An arginine stood on a loop just beyond a leucine-bearing helix of tetratricopeptide repeat protein 9C, at a site where several positive charges bordered nonpolar surface. This protein was the target for a three-helix minibinder of 64 residues. All structures and binding effects described here were model predictions, and experiments might show otherwise.

Target sequence: MEKRLQEAQVYKEEGNQRYREGKYRDAVSRYHRALLQLRGLDPSLPSPLSSLGPQGPALTPEQENILHTIQTHCYNNLAACLLQMEPVNYERVREYSQKVLERQPDNAKALYRAGVAFFHLQDYDRARHHLLAAVNRQPKDANVRRYLQLTQSELSSYHRKEKQLYLGMFG

Starting binder: SDEDLIEFLEQELDRFSAEGWSPSGSAAIRRLRRRLAAAKASDDEDREEDLFDILWELVDLAKQ

Modelled complex:
């Protein structure tokens, strides 16, 4: 148990090193290996047939906190890595950013990345929600403001198109 | 390295195989083992990409 937690910590640190070097595919690989090492330790994670046997010894509250800290760090940096790769997998960015927000609902980077992901997935309502929260945390961030402007433009265009369709129904 | 990732994936797939899975989960694990074996035997320039894709699929399987 402690060995797998230590291995996950090592993979996370290796991911950090690749991330700082700009080797984003290598970083993604390392962060995912960290998460896989934690999989069997977290009793809250899905198991296909939990009734077939124990998931392992119970974690102490301290170990559980360390596990969740490693998980959140990996999800946060995974989302950052994915945004640097081409093509960008925005569904994965959304997923991992939301994992961060589950534990850190005010994380400015996660709010921004979720907003960016929702924008490119054409969910402009959720994009606006997250980007407004992000701008509240980082009001001078040019990227947050740019995506908020893009999102508001898309919402305005949708509203104008909807109004034109409605008027055409009566004309 | 590719060799480190191959060793990691072999260990993880062994661990997954020891767990109880639905028939579809068991089939997915067997498919990933076959893909890993093929990638391990390959010496071509696509091996790194194949291993990366196997890792992604294993991560997705872990969410079920």
């Amino acid at each position: 148990m402690e060995k797998r937690l230590q291995e996950a910590q090592v993979y996370k640190e290796e991911g950090n090193q690749r991330y700082r070097e700009g080797k984003y595919r290598d970083a993604v690989s390392r962060y995912h290996r960290a998460l896989l090492q934690l999989r069997g330790l977290d009793p809250s994670l899905p198991s296909p047939l939990s009734s077939l046997g124990p998931q392992g010894p119970a974690l102490t509250p301290e170990q559980e906190n360390i596990l969740h800290t490693i998980q959140t760090h990996c999800y946060n940096n995974l989302a950052a890595c994915l945004l640097q790769m081409e093509p960008v997998n925005y569904e994965r960015v959304r997923e991992y950013s939301q994992k961060v927000l589950e534990r850190q609902p005010d994380n400015a980077k996660a709010l921004y990345r979720a907003g960016v992901a929702f924008f490119h997935l054409q969910d402009y309502d959720r994009a606006r929600h997250h980007l407004l929260a992000a701008v509240n945390r980082q009001p001078k961030d040019a990227n947050v403001r740019r995506y908020l402007q893009l999102t508001q433009s898309e919402l305005s265009s949708y509203h104008r198109k909807e109004k034109q369709l409605y008027l055409g129904m009566f004309g | 390295s590719d060799e480190d990732l191959i060793e990691f994936l072999e260990q993880e797939l062994d661990r997954f195989s020891a767990e109880g899975w639905s028939p579809s989960g068991s089939a997915a694990i067997r498919r990933l083992r076959r893909r890993l074996a093929a990638a391990k035997a390959s010496d071509d320039e696509d091996r790194e990409e194949d291993l990366f894709d196997i890792l992604w699929e294993l991560v997705d399987l872990a969410k079920q």

The binder met the target mainly through helices 1 and 3. Its F8 lay against target Y11, R33, L36 and Q37, and its W56 against target V28, H32, L82, R92 and Y96. Binder E19, E49 and D60 formed salt bridges with target R39, R25 and R92, respectively. Each mutant was built on and compared with the best design so far, called the template.

## Mutant 1

L5A+F16L+D43S+F52Y was predicted to leave binding about the same, and the template stayed. In helix 1, the smaller A5 and L16 only grazed target R33 and R39, against which their predecessors had rested. In helix 3, binder Y52 kept the phenylalanine's contact with target R25 but lost V28, while loop position 43 remained off the interface. New contacts, including a hydrogen bond from the backbone of binder A62 to target R39, may have offset the losses.

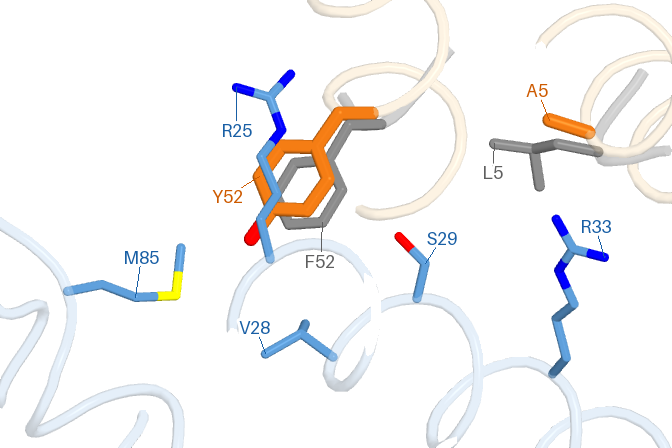
F52Y and L5A are shown near target R25, V28, S29 and R33, with old side chains in gray, new ones in orange and target residues in blue. Dashes in these pictures mark polar contacts in a single prediction; the discussion ignores those that don't recur across predictions.

## Mutant 2

R15D was expected to hurt binding and was not kept. In helix 1, R15 had lain against target R4 despite their shared positive charge. The aspartate did not pair with R4 and merely brushed target R39, while binder W56 lost target Y96. The long arginine's packing was apparently worth more than relief from the repulsion.

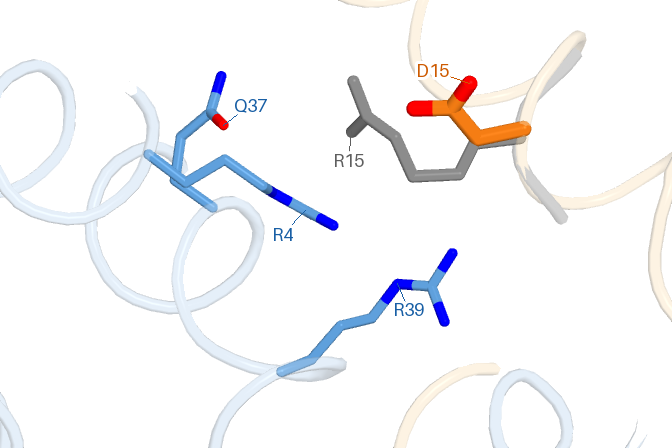
R15D is shown with target R4, Q37 and R39.

## Mutant 3

The F16V+D60N+K63Q+Q64A mutant was predicted to bind far more weakly. It removed the ring that met target R39 and neutralized binder D60 and K63, the helix 3 partners of target R92 and E95. Binder Q64 had made no lasting contact. The mutant could not be placed reliably on the target, so lost packing and salt bridges were only a plausible explanation.

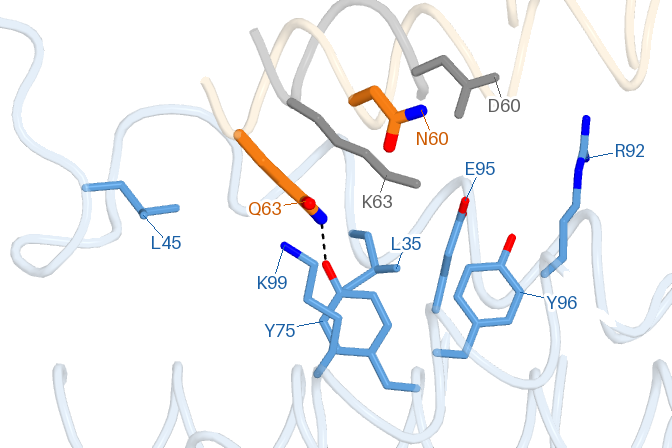
K63Q and D60N appear with target residues including R92, E95 and Y96.

## Mutant 4

E49D was expected to make little difference and was not adopted. The shorter acid in helix 3 preserved the salt bridge to target R25, although binder W56 lost its contact with target Y96. The flexible arginine seemed able to accommodate either length.

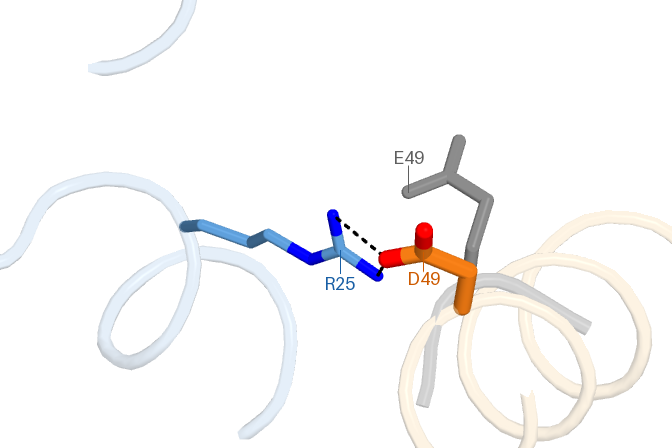
E49D is shown beside target R25.

## Mutant 5

Together, F16Q+E19H+F52Y+K63H were predicted to weaken binding greatly. Binder Q16 and H19 scarcely reached target R39, which had been held by both a ring and an acid. Binder H63 gave up the salt bridge to target E95, while Y52 lay on target R25 and S29. The loosened grip on R39 was a likely contributor, though no substitution was isolated.

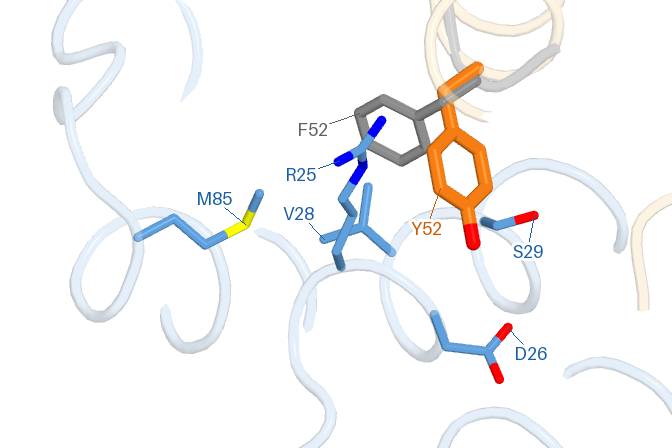
F52Y is shown among target R25, D26, V28, S29 and M85.

## Mutant 6

With E49D+F52Y+D53N+K63F, the design was predicted to bind more tightly, and all four helix 3 substitutions entered the template. Binder K63 had paired with target E95 but sat close to the like charge of R92. F63 instead settled against target L35, L36, R39 and L45, a largely nonpolar patch suited to an aromatic ring. Binder D49 still paired with target R25, Y52 rested on target R25 and S29, and position 53 made no steady contact. The new packing offered a reasonable explanation, but the gain belonged to the set.

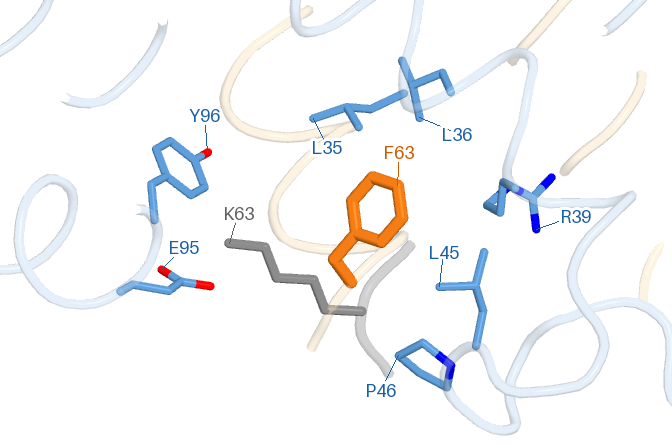
K63F is shown with target L35, L36, R39, L45 and E95.

## Mutant 7

E12Q was predicted to strengthen binding and was carried forward. In the template, this helix 1 glutamate only skimmed target L36 and Q37. Glutamine, which can donate hydrogen bonds as well as accept them, formed one with Q37. Binder R15 also bonded to target Q37, and the backbone of binder A62 to target R39. An amide of nearly the same size thus appeared to fit this polar spot better than the acid.

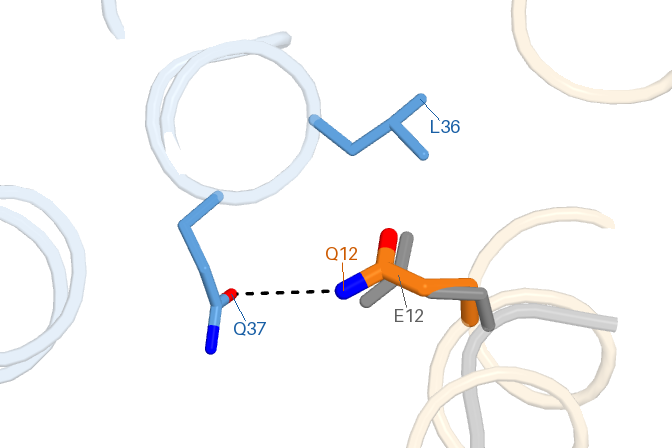
E12Q appears beside target L36 and Q37.

## Mutant 8

Q12E+L32I+D43S+Y52F was predicted to diminish binding. Restoring glutamate removed the hydrogen bond to target Q37, and the backbone bond from binder A62 to target R39 went too. Without its hydroxyl, binder residue 52 lost the hydrogen bond it made to target D26 in the template and shifted from target S29 to V28. Binder positions 32 and 43 stayed off the interface. The outcome was consistent with undoing mutant 7, though the other substitutions may have contributed.

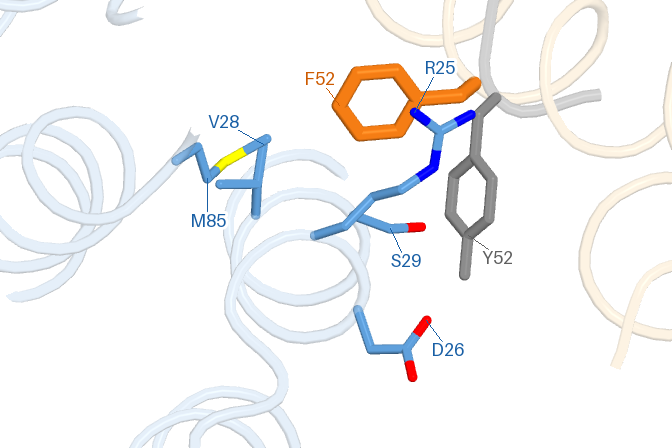
Y52F is shown with target R25, D26, V28 and S29.

## Mutant 9

D4E+L32I+E48A+D49T was predicted to boost binding, and this mutant became the template. In helix 3, E48 and D49 had both formed salt bridges with target R25, but E48 also lay near the negative target D26. Now the A48 backbone and T49 held R25 through hydrogen bonds, and binder Y52 traded target D26 and S29 for V28. Binder E4 in helix 1 and I32 in helix 2 had no steady target partner. Relief of repulsion may have helped, but the contacts did not establish the cause.

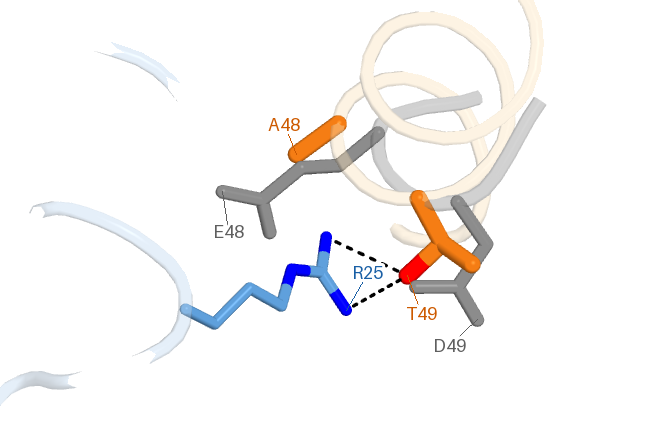
E48A and D49T are shown beside target R25.

## Mutant 10

The combination L5A+E7A+T49D+F63D was expected to hurt. Binder D63 left target L35, L36 and R39 for a salt bridge with R92, which brought it near the target's acidic E95. Binder A5 hardly reached target R33, D49 regained its bridge to target R25, and position 7 remained out of contact. Binder V59 also lost target L36. The added salt bridges apparently could not repay the lost packing.

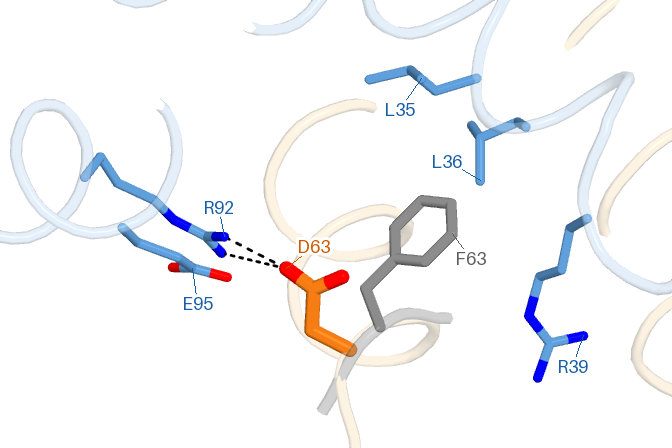
F63D is shown with target L35, L36, R39, R92 and E95.

## Mutant 11

E19R alone was predicted to weaken binding sharply. The glutamate, in the loop after helix 1, had paired with target R39, whereas the arginine found no stable partner. Binder F16 and R15 also came away from target R39 and R4, respectively. Reversing one charge seemed to cost both a salt bridge and the packing around it.

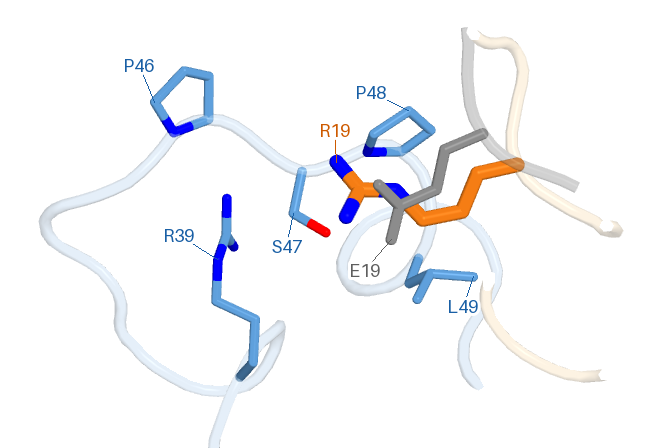
E19R appears with target R39, P46, S47, P48 and L49.

## Mutant 12

A design carrying S1N+E19Y+Y52Q+V59M was predicted to bind much more weakly. Binder Y19 lay on target L49 and S51 instead of pairing with R39, and binder F16 also left that arginine. Q52 exchanged ring packing for a hydrogen bond to target S29, and binder A48 and T49 lost their bonds to target R25. Binder M59 added target L35 to its contacts, while residue 1 still only grazed target R30. The new contacts probably failed to compensate for releasing both arginines.

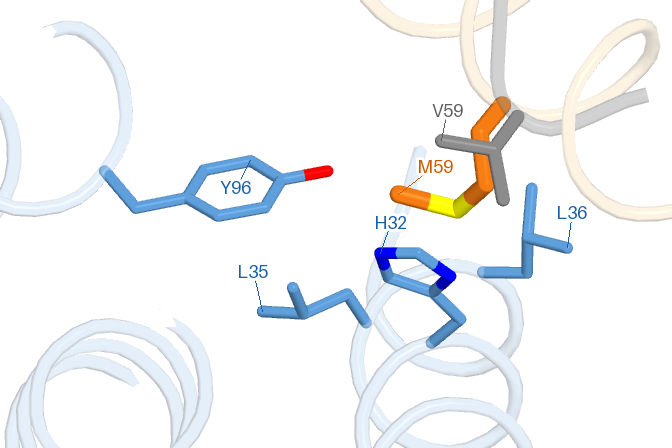
V59M is shown among target H32, L35, L36 and Y96.

## Mutant 13

F8I+F16K+E19D+L55P was expected to hurt binding severely. Binder I8 retained only target R33, K16 lost target R39, and the shortened D19 scarcely reached it. P55 met target H32 rather than S29 and placed a proline, which lacks a backbone hydrogen bond donor, within helix 3. The binder shifted on the target, and the damage could not be assigned to any one substitution.

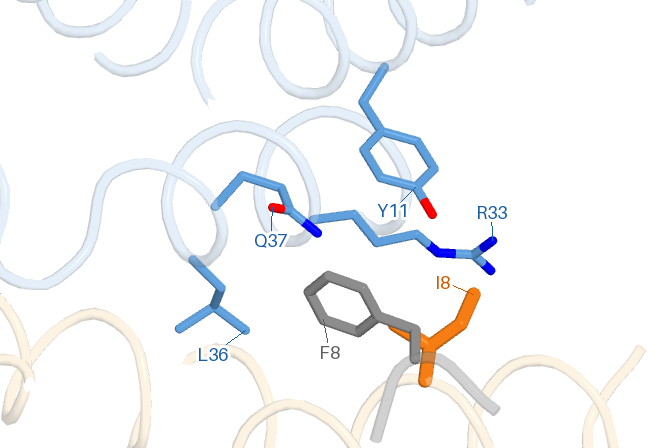
F8I is shown with target Y11, R33, L36 and Q37.

## Mutant 14

F8D was predicted to diminish binding greatly. The aspartate kept contact with target R33 and even formed a salt bridge with it, but lost target Y11, L36 and Q37. This single substitution suggested that broad coverage by the helix 1 ring mattered much more than matching the nearby charge.

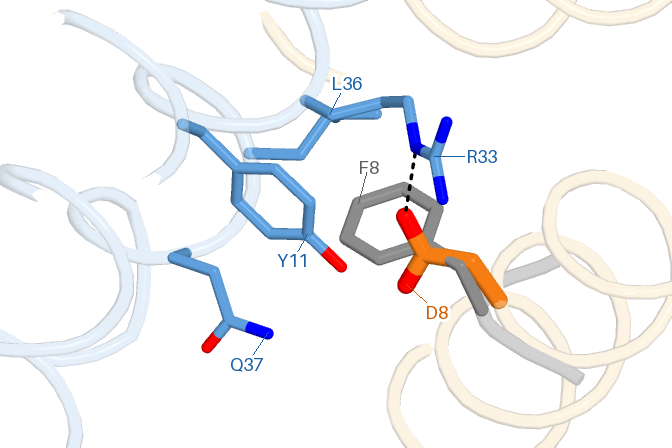
F8D appears among target Y11, R33, L36 and Q37.

## Mutant 15

The F8P mutant was predicted to bind far more weakly. Proline touched only target R33, and binder L5, R15 and A48 lost contacts with target R33, R4 and R25, respectively. A new salt bridge from binder E4 to target R30 did not rescue it. Proline may have distorted helix 1, but loss of the ring's packing was common to every replacement at position 8.

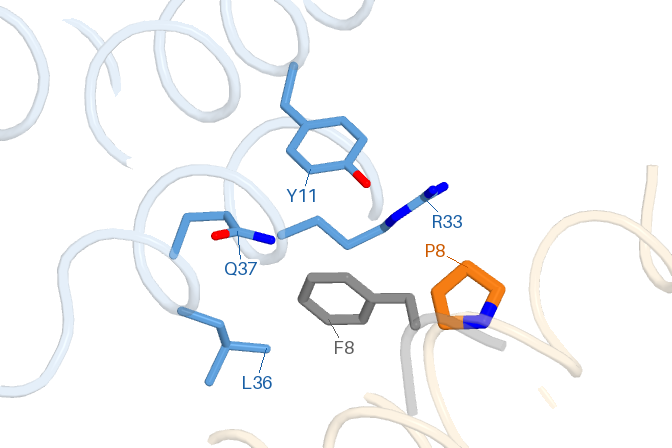
F8P is shown beside target Y11, R33, L36 and Q37.

## Mutant 16

A48D was predicted to leave binding essentially unchanged, so the template kept alanine. The aspartate in helix 3 preserved the backbone hydrogen bond to target R25 and added a salt bridge to it. That attraction may have been balanced by the cost of drawing charged groups away from water.

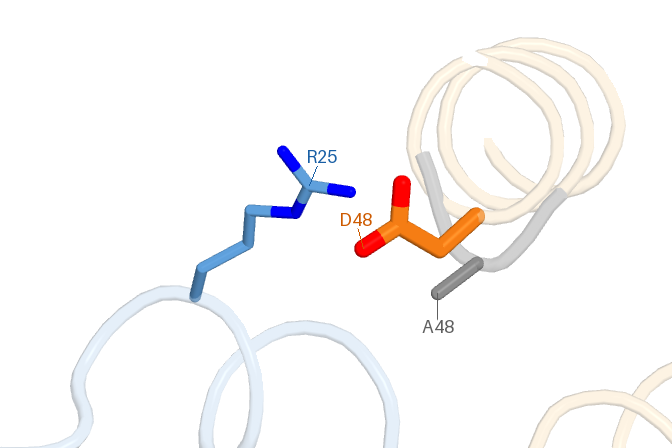
A48D is shown next to target R25.

## Mutant 17

G20P+D46E+A48D+F63K was expected neither to help nor to hurt appreciably, and was not adopted. Binder K63 left the leucine patch and again paired with target E95, close to R92. In the binder's loop, P20 gained contact with target P48 and E19 with target L49. Binder D48 paired with target R25, while position 46 stayed clear. Either the loop contacts compensated for the missing ring, or F63 mattered less than mutant 6 had suggested.

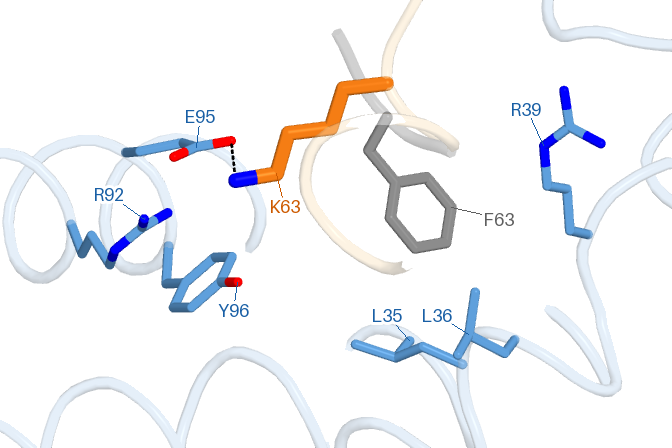
F63K appears with target L35, L36, R39, R92 and E95.

## Mutant 18

D60V was predicted to weaken binding. Valine in helix 3 could not replace the salt bridge to target R92 and only brushed that residue. Binder W56 also lost target V28 and L82, and binder A48 lost its bond to target R25. The aspartate may therefore have helped to seat the whole helix.

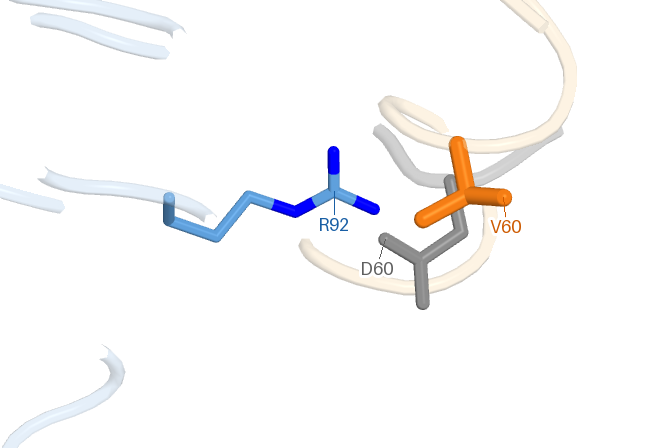
D60V is shown beside target R92.

## The final design and the target's preferences

The best design was mutant 9, which was predicted to bind far more tightly than the starting binder. It carried D4E+E12Q+L32I+E48A+E49T+F52Y+D53N+K63F, accumulated through mutants 6, 7 and 9.

Final binder: SDEELIEFLEQQLDRFSAEGWSPSGSAAIRRIRRRLAAAKASDDEDRATDLYNILWELVDLAFQ

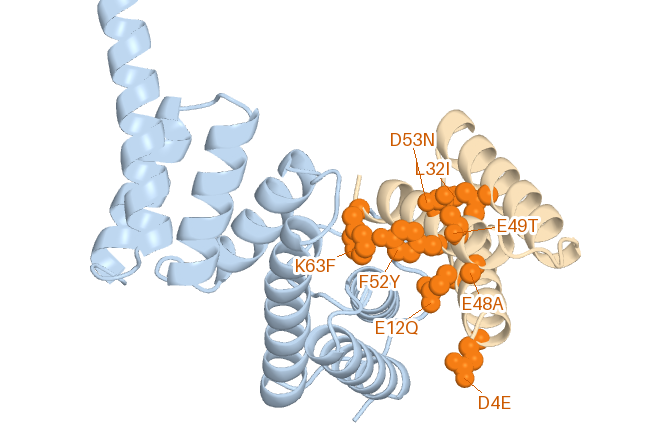
The final complex is shown with the target in pale blue, the binder in pale orange and side chains that differ from the start as orange spheres.

The predictions favored a nonpolar core, with an aromatic ring at binder position 8 covering target Y11, R33, L36 and Q37. Binder W56, L58 and V59 extended this core over target V28, H32 and L36, although none was varied alone. Phenylalanine at binder position 63 suited the target's leucine patch, but lysine was tolerated in one combination.

Around the core, the predictions favored specific polar partners: glutamate at binder position 19, supported by F16, for target R39; aspartate at 60 for target R92; and glutamine at 12 with arginine at 15 for target Q37. Near target R25, small neutral residues at binder positions 48 and 49 sufficed alongside the ring of Y52. The changes to avoid were removing the ring at binder position 8, reversing the charge at 15 or 19, and giving up the acid at 60. Despite the target's many arginines, an acid added at the expense of existing packing was generally predicted to weaken binding.